# Fitting a nanobody to the helical face of TusB

The target is sulfurtransferase complex subunit TusB from Hahella, and the site poses a problem of mixed chemistry. Aromatic and greasy side chains (Y81, F84, V85, F98) lie near acidic ones (E33, E63, D64, E89), so a binder has to cover nonpolar surface without stranding a charge. All structures and binding effects here are model predictions, and experiments could show something different.

Target sequence: MVLHIFNKGIRHRELLKTCAELIGPDDSLLLIEDGVIWAKEHRENALIQGLLDAGVKVYALKEDLMARGIAAADAIAIADYAQFVELTERHPRSVSWF

Starting nanobody: QVKLQESGGGLVQPGESLTLSCAVSVRDMRVHIMGWYRQAPGKQREMVASITDLGVTDYLDSVKGRFTVSRDNTKNTVKLQMNSLKPEDTAIYYCNAALISSSEIQFYWGQGTQVTVSS

Modelled complex:
């Protein structure tokens, strides 16, 4: 059970693709900073939709969404800072995609 | 390497104010979110306030309107102004920060500062 943390925006689609290929079914994805752009409902968001269809839990950090004026799609779980801390404590291992 | 240094705790009467301060000393990392947690004896740790590097704040419902969090990004200092203190605010208050390097994110905790509001 690995927490994958991703902070890159739309100019780093290839990095997100690599992340999506390595995510296991019991892993979670957490979008932070500019990475929260991927939480938007968008026609070209096949990478995130593919993870959701596979049952991967996808989170976006509330504070980063608010700072950027981004509304997350309904399927994305919104995590505040306290929940961010709890996520990192509950996962035995984290991998950062920075 | 990373140091979080808290100050400003103490003993006060109900209705009084305190200001907590925390300075974060870092090398080769940047400070993403800073915040304040508290823990009273026999209770679980709870987040009181947080503030992002872009100035977006969030608060525990029971302290909204009484507490104000602020930060100085040039000094990596976070402050918690606590007004209209109540006995239920009695706790150890911990500074917390999320720090980002090129390869990881890590959370760091201060040692805590006691705030006691006499009943």
């Amino acid at each position: 059970m690995v927490l994958h943390i991703f902070n890159k925006g739309i100019r780093h689609r290839e990095l997100l693709k690599t992340c999506a290929e390595l995510i296991g079914p019991d892993d979670s994805l957490l979008l932070i900073e500019d990475g929260v752009i991927w939480a938007k409902e968008h026609r070209e968001n096949a990478l995130i939709q593919g993870l959701l269809d596979a049952g991967v839990k996808v989170y976006a950090l509330k504070e980063d969404l608010m700072a950027r004026g981004i509304a997350a799609a309904d399927a994305i779980a919104i995590a505040d800072y306290a929940q961010f801390v709890e996520l990192t404590e509950r996962h035995p291992r984290s991998v950062s995609w920075f | 390497q990373v140091k979080l240094q808290e100050s400003g705790g103490g003993l006060v009467q109900p209705g009084e104010s305190l200001t907590l301060s925390c300075a974060v000393s870092v090398r080769d990392m940047r400070v993403h979110i800073m915040g304040w947690y508290r823990q009273a004896p026999g209770k679980q740790r709870e987040m009181v306030a947080s503030i992002t590097d872009l100035g977006v704040t969030d608060y525990l419902d029971s302290v909204k309107g009484r507490f104000t969090v602020s930060r100085d990004n040039t000094k990596n200092t976070v402050k918690l102004q606590m007004n209209s203190l109540k006995p239920e605010d009695t706790a150890i208050y911990y500074c917390n920060a999320a720090l980002i390097s090129s390869s990881e994110i890590q959370f760091y905790w201060g040692q805590g500062t006691q705030v006691t509001v006499s009943s």

Numbering runs sequentially along each chain and follows no antibody scheme.

At the start, binder R30 and R45 form salt bridges with target E33 and E89, and H32 hydrogen-bonds to target D64. Binder CDR2 lies over target E63 and A67, while CDR3 covers target Y81, F84 and F98. Each trial is compared with the baseline, the best design so far.

## Trial 1: H to Y at position 32, E to S at 104, I to M at 105

These edits are expected to weaken binding greatly. In the baseline, CDR1's H32 bonds to target D64, CDR3's I105 rests on target I5, F84 and F98, and E104 is peripheral. The variant has no reliable pose, so its contacts cannot single out a cause.

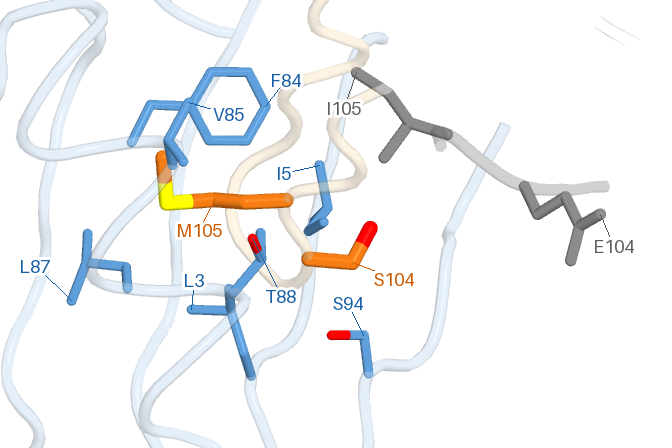
I to M at 105 and E to S at 104, overlaid on the earlier pose near target I5, F84 and T88, with old side chains gray, new ones orange and target residues blue. Only one of the repeated predictions is pictured each time, with dashes for its possible hydrogen bonds; some don't hold up in repeat predictions, and the text doesn't count them.

## Trial 2: D to S at position 58, E to T at 104, F to I at 107

There is reason to expect that this set makes binding stronger. In CDR2, S58 gives up a salt bridge to target K62 but removes a negative charge beside target E63. In CDR3, I107 keeps target Y81, F84 and V85 while losing T88, and T104 stays peripheral. Shedding two acids plausibly suits this acidic site, though no edit is isolated. All three enter the baseline.

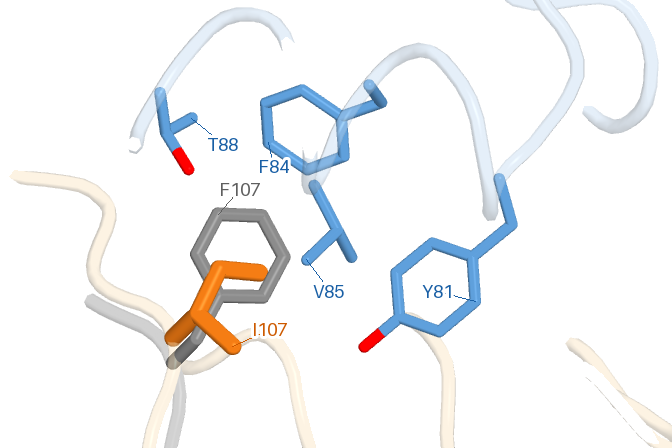
F to I at 107 beside target Y81, F84, V85 and T88.

## Trial 3: R to H at position 30, A to W at 98, I to T at 100

Once these edits are made, the binder is predicted to grip far more loosely than the baseline, with no dependable pose. Binder R30 had paired with target E33, I100 had leaned on that same residue, and A98's backbone had bonded to target Y81. Histidine probably cannot replace arginine's charge, and tryptophan may be too bulky so close to the target.

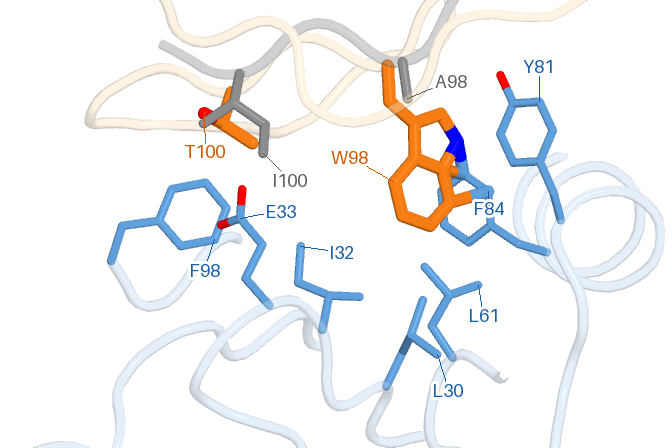
A to W at 98 and I to T at 100 near target E33, Y81, F84 and F98.

## Trial 4: S to L at position 50, T to Y at 52, N to V at 96

This combination is expected to weaken binding sharply, and no convincing pose emerges. Binder S50 and N96 had both touched target Y81, N96 with a hydrogen bond, while T52 lay against target E63. Valine's side chain cannot make that bond, and the two larger CDR2 residues may crowd the surface.

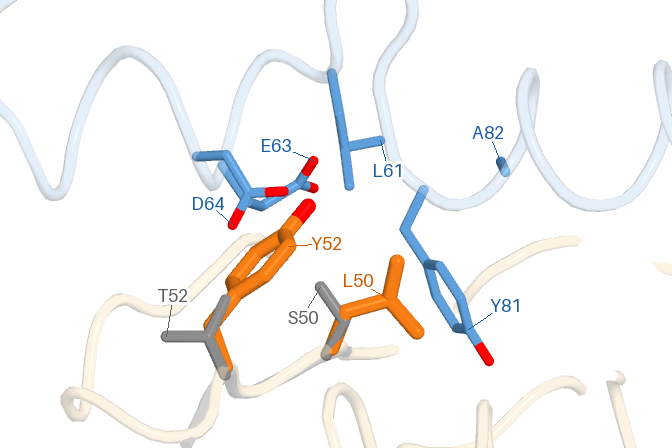
T to Y at 52 and S to L at 50, overlaid on the earlier pose near target E63, D64 and Y81.

## Trial 5: H to Y at position 32, I to F at 107

There is reason to expect much weaker binding from this pair. The modelled pose shifts: Y32 lacks histidine's hold on target E33 and D64, and F107 leaves the Y81 helix for target M66, G69, I70 and A71. Phenylalanine occupied the original site in the starting design, so its size alone is an unlikely explanation.

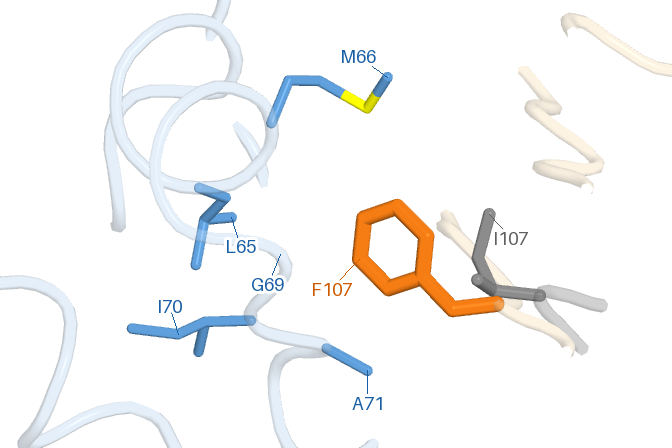
I to F at 107, with the old binder laid onto the new pose near target M66, G69, I70 and A71.

## Trial 6: G to Y at position 35, S to D at 50, N to G at 96

With these edits, the predicted grip is looser than the baseline's. Binder Y35 gains contact with target Y81, but G96 loses the hydrogen bond to it, and D50 puts a negative charge near target E63. The salt bridge from binder R45 also disappears. The new contacts apparently do not repay these polar costs.

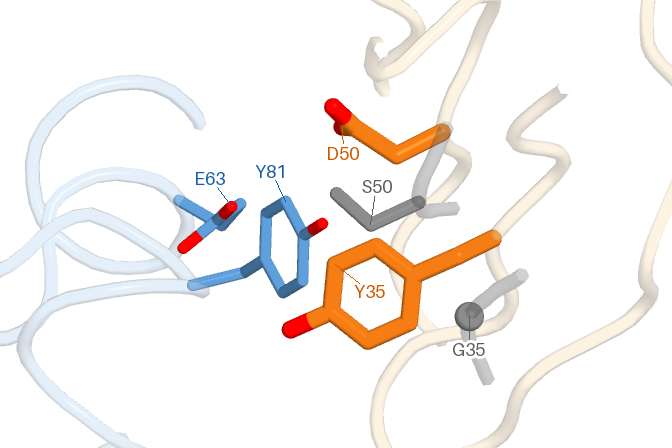
S to D at 50 and G to Y at 35 beside target E63 and Y81.

## Trial 7: I to W at position 33, M to W at 34

The two CDR1 tryptophans are expected to weaken binding. Binder W33 keeps target Y81 and trades L61 for F84, while W34, like the methionine, only grazes Y81. Binder A98 loses its backbone bond to target Y81 and I107 slips off that ring, suggesting that the bulk displaces CDR3.

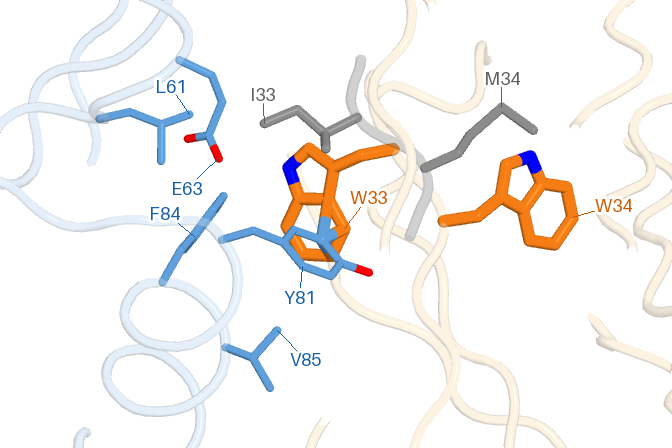
I to W at 33 and M to W at 34 near target L61, Y81 and F84.

## Trial 8: H to Y at position 32, I to R at 100

There is reason to expect that this pair makes binding far weaker. Both original residues touched target E33, which might seem to invite an arginine, but no trustworthy pose results. Whether either edit would be tolerated alone is unresolved.

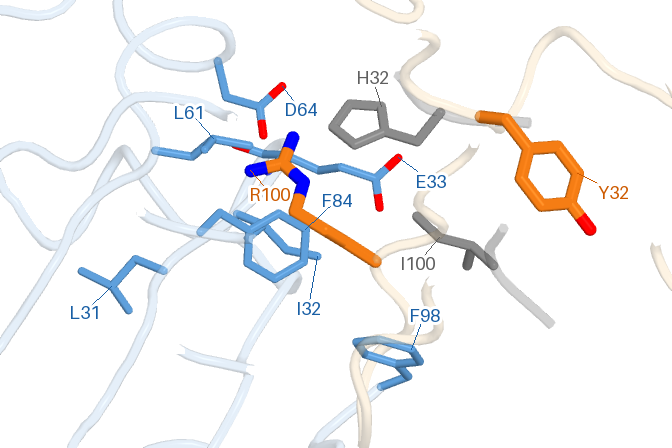
I to R at 100 and H to Y at 32, overlaid on the earlier pose near target I32, E33 and D64.

## Trial 9: S to R at position 58, S to W at 101, S to L at 102

Once these edits are in, the binder is predicted to hold more loosely. Where serine only brushed target E63, R58 forms salt bridges with E63 and D80, but it also approaches the positive target K62. In CDR3, W101 finds no steady partner and L102 just skims target F98. Repulsion and exposed greasy surface may outweigh the bridges.

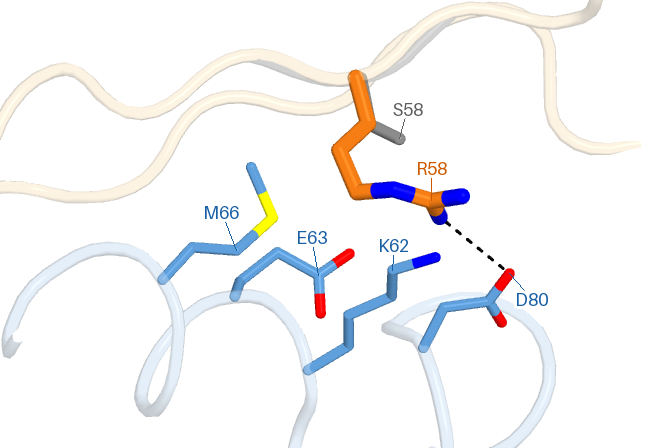
S to R at 58 among target K62, E63, M66 and D80.

## Trial 10: S to G at position 101, I to P at 107

These CDR3 edits are expected to weaken binding greatly. Binder G101 stays at the fringe of target F98, while P107 keeps target F84 and V85 and swaps Y81 for T88. That modest shift hardly explains the drop, although proline's rigid ring and missing backbone NH could strain the loop.

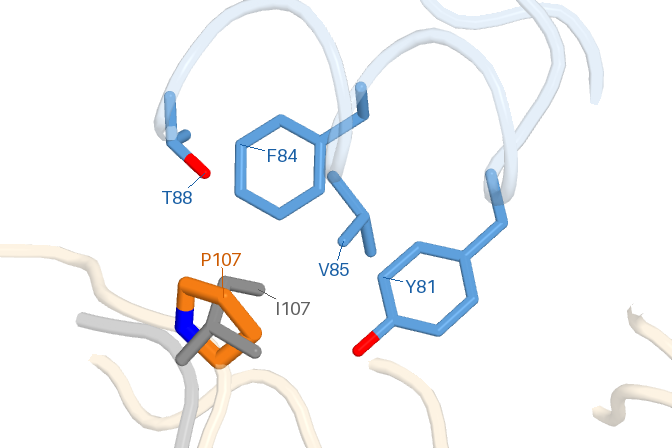
I to P at 107 beside target Y81, F84, V85 and T88.

## Trial 11: L to A at position 99, I to L at 105

There is reason to expect stronger binding from this pair. Binder position 99 has no steady target contact either way, and L105 keeps target F84 and F98 while losing I5. Elsewhere, binder S58 gains a hydrogen bond to target E63 and A98 reaches F84, though I107 leaves Y81. The loop may simply seat better. Both edits are carried forward.

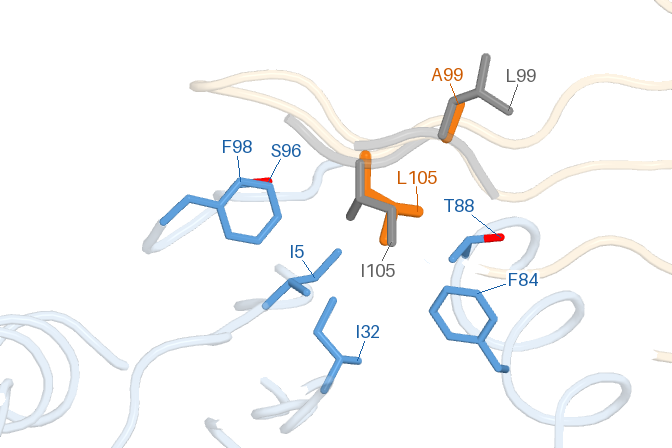
I to L at 105 and L to A at 99 near target I5, F84 and F98.

## Trial 12: M to L at position 34, S to G at 101

With these edits, the binder is predicted to grip more tightly than the baseline. The contacts do not say why: L34 loses a faint touch on target Y81, G101 still grazes target F98, and binder I33 leaves target L61. Both edits are kept. Glycine's acceptance here points toward proline as the problem in trial 10.

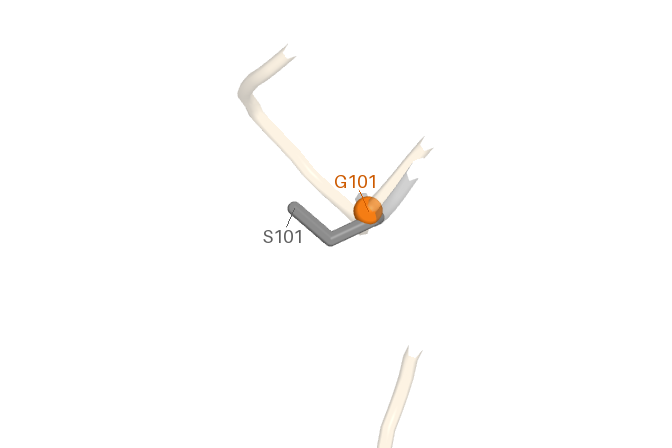
S to G at 101, with no target residue close enough to draw.

## Trial 13: H to Y at position 32, S to D at 103

This pair is expected to weaken binding severely. Binder H32 had engaged target E33 and D64, whereas S103 in CDR3 only brushed target S96 and F98. Without a credible pose for the variant, the cause remains unclear.

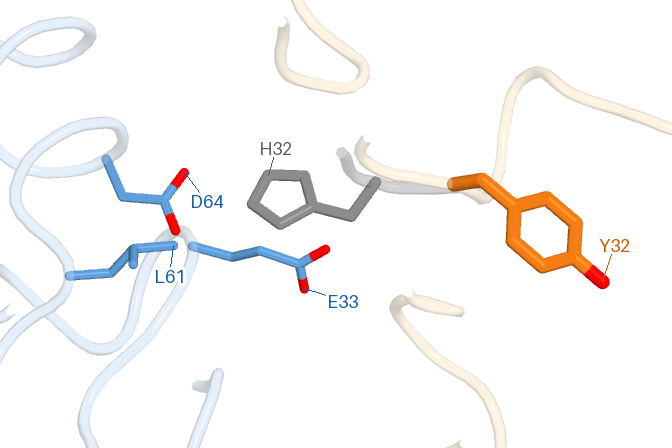
H to Y at 32 near target E33, L61 and D64.

## Trial 14: T to Y at position 52, G to R at 101, S to E at 103

There is reason to expect that this set makes binding much weaker. Binder Y52 leaves target E63, hydrogen-bonds to D64 and R68, and rests on A67. Binder R101 finds no lasting partner and E103 remains marginal. The contacts look favorable and do not account for the loss.

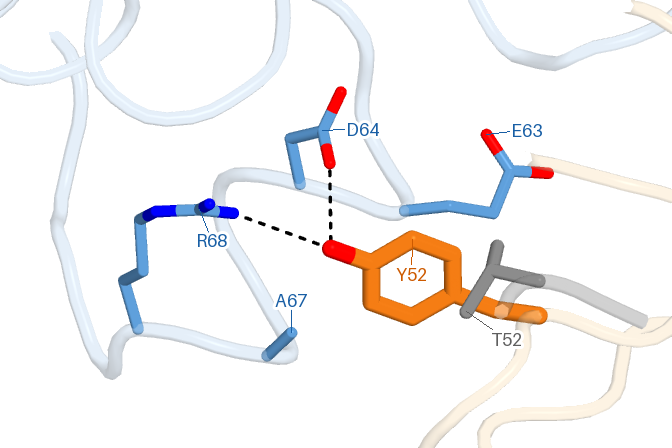
T to Y at 52 near target E63, D64, A67 and R68.

## Trial 15: I to E at position 33, L to V at 105

Once these edits are made, the predicted grip is far looser, with no reliable pose. Binder I33 had covered target Y81. In this baseline, L105 touches target I5, F84 and F98, and its backbone bonds to target S96. Glutamate probably suits the aromatic ring poorly, and valine may be too short for the patch.

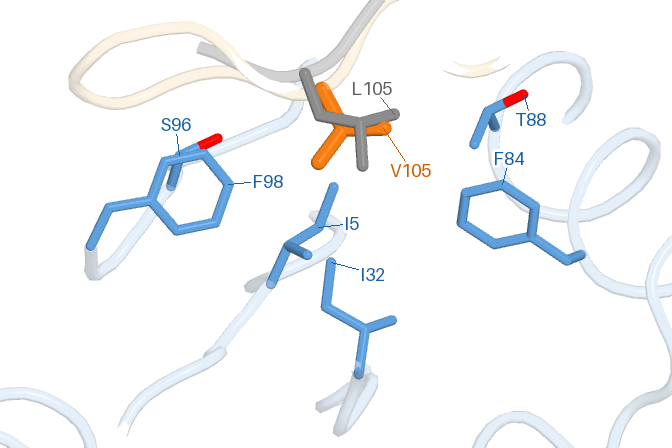
L to V at 105, overlaid on the earlier pose near target I5, F84, S96 and F98.

## Trial 16: D to G at position 28, H to Y at 32, S to D at 103

These edits are expected to improve binding. Binder Y32 keeps histidine's contact with target E33 and hydrogen bond to D64, and adds packing against target I32 and D64. Binder D103 remains peripheral. All three are carried forward.

The only difference from trial 13 is at position 28, so that edit makes the difference in this background, although neither residue there steadily touches the target. Glycine may let CDR1 bend to seat the tyrosine, or losing the acid may ease long-range repulsion.

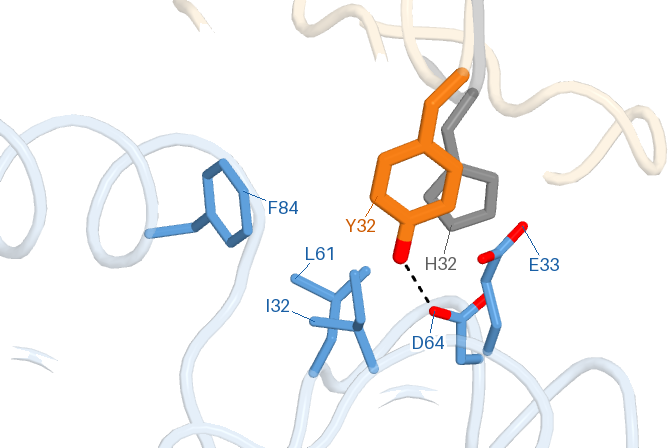
H to Y at 32 beside target I32, E33, D64 and F84.

## Trial 17: Y to H at position 32, L to I at 105

There is reason to expect far weaker binding from these two reversions. Binder H32 still bonds to target D64 but loses target I32. Binder I105 keeps target I5 and F84 but loses F98 and the backbone bond to S96, and I107 leaves target T88. Both loops seem less well seated, and their shares cannot be separated.

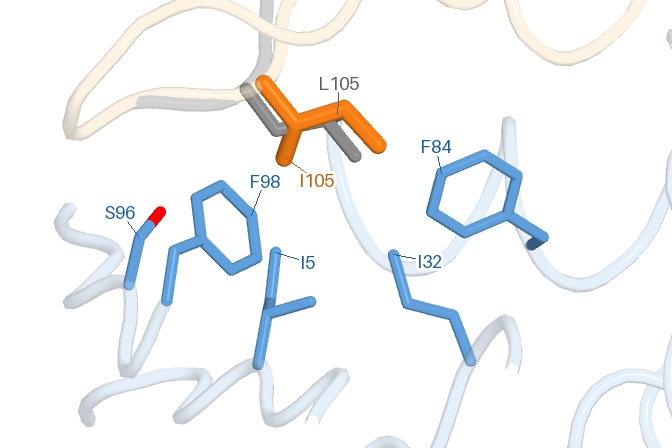
L to I at 105 near target I5, F84, S96 and F98.

## Trial 18: Y to F at position 32, S to G at 50, T to A at 52

With these edits, the binder is predicted to grip more loosely. Lacking the hydroxyl, F32 touches target I32 and F84 but loses E33 and D64. Binder G50 and A52 largely withdraw from target Y81 and E63. Framework Y37 and M47 now meet target Y81, but A98's backbone bond to it is lost. Trading hydrogen bonds for packing appears unprofitable here.

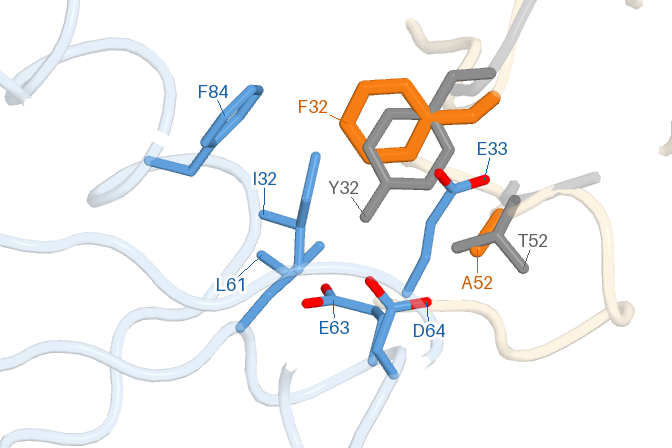
Y to F at 32 and T to A at 52 near target I32, E63, D64 and F84.

## What this target wants from a binder

The best design overall comes from trial 16 and includes the edits from trials 2, 11 and 12. It has a confidently modelled interface and is predicted to bind far better than the start.

Final nanobody: QVKLQESGGGLVQPGESLTLSCAVSVRGMRVYILGWYRQAPGKQREMVASITDLGVTSYLDSVKGRFTVSRDNTKNTVKLQMNSLKPEDTAIYYCNAAAIGSDTLQIYWGQGTQVTVSS

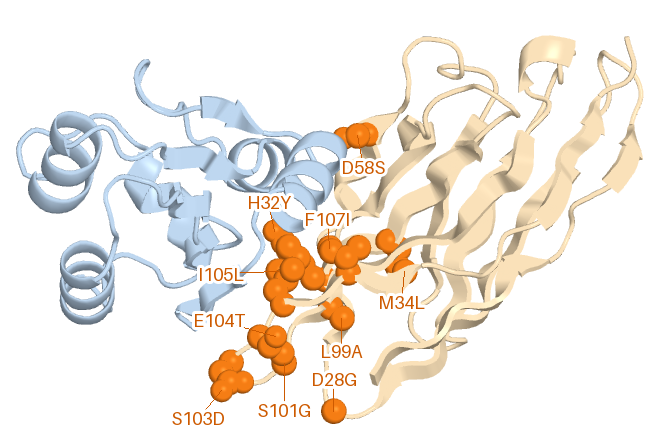
The final complex, with the target pale blue, the binder pale orange and side chains that differ from the start as orange spheres.

The predictions favor a close fit around target Y81, with nonpolar I33, small S50 and A98, and hydrogen bonds from N96 and the A98 backbone. They favor aliphatic I100, L105 and I107 over the patch formed by target I5, F84, T88 and F98.

On the acidic rim, they favor R30 and R45 opposite target E33 and E89, and small, neutral T52 and S58 beside target E63. Tyrosine at binder position 32 offers both a ring and a hydrogen bond to target D64, but it is favored only in the design that also has G28.

Most edits were tested in groups, so the warnings are inferences. The predictions disfavor added bulk near target Y81, acids at binder positions 33 and 50, large side chains at 52 and 101, and proline at 107. Extra salt bridges or hydrogen bonds do not by themselves bring a predicted gain.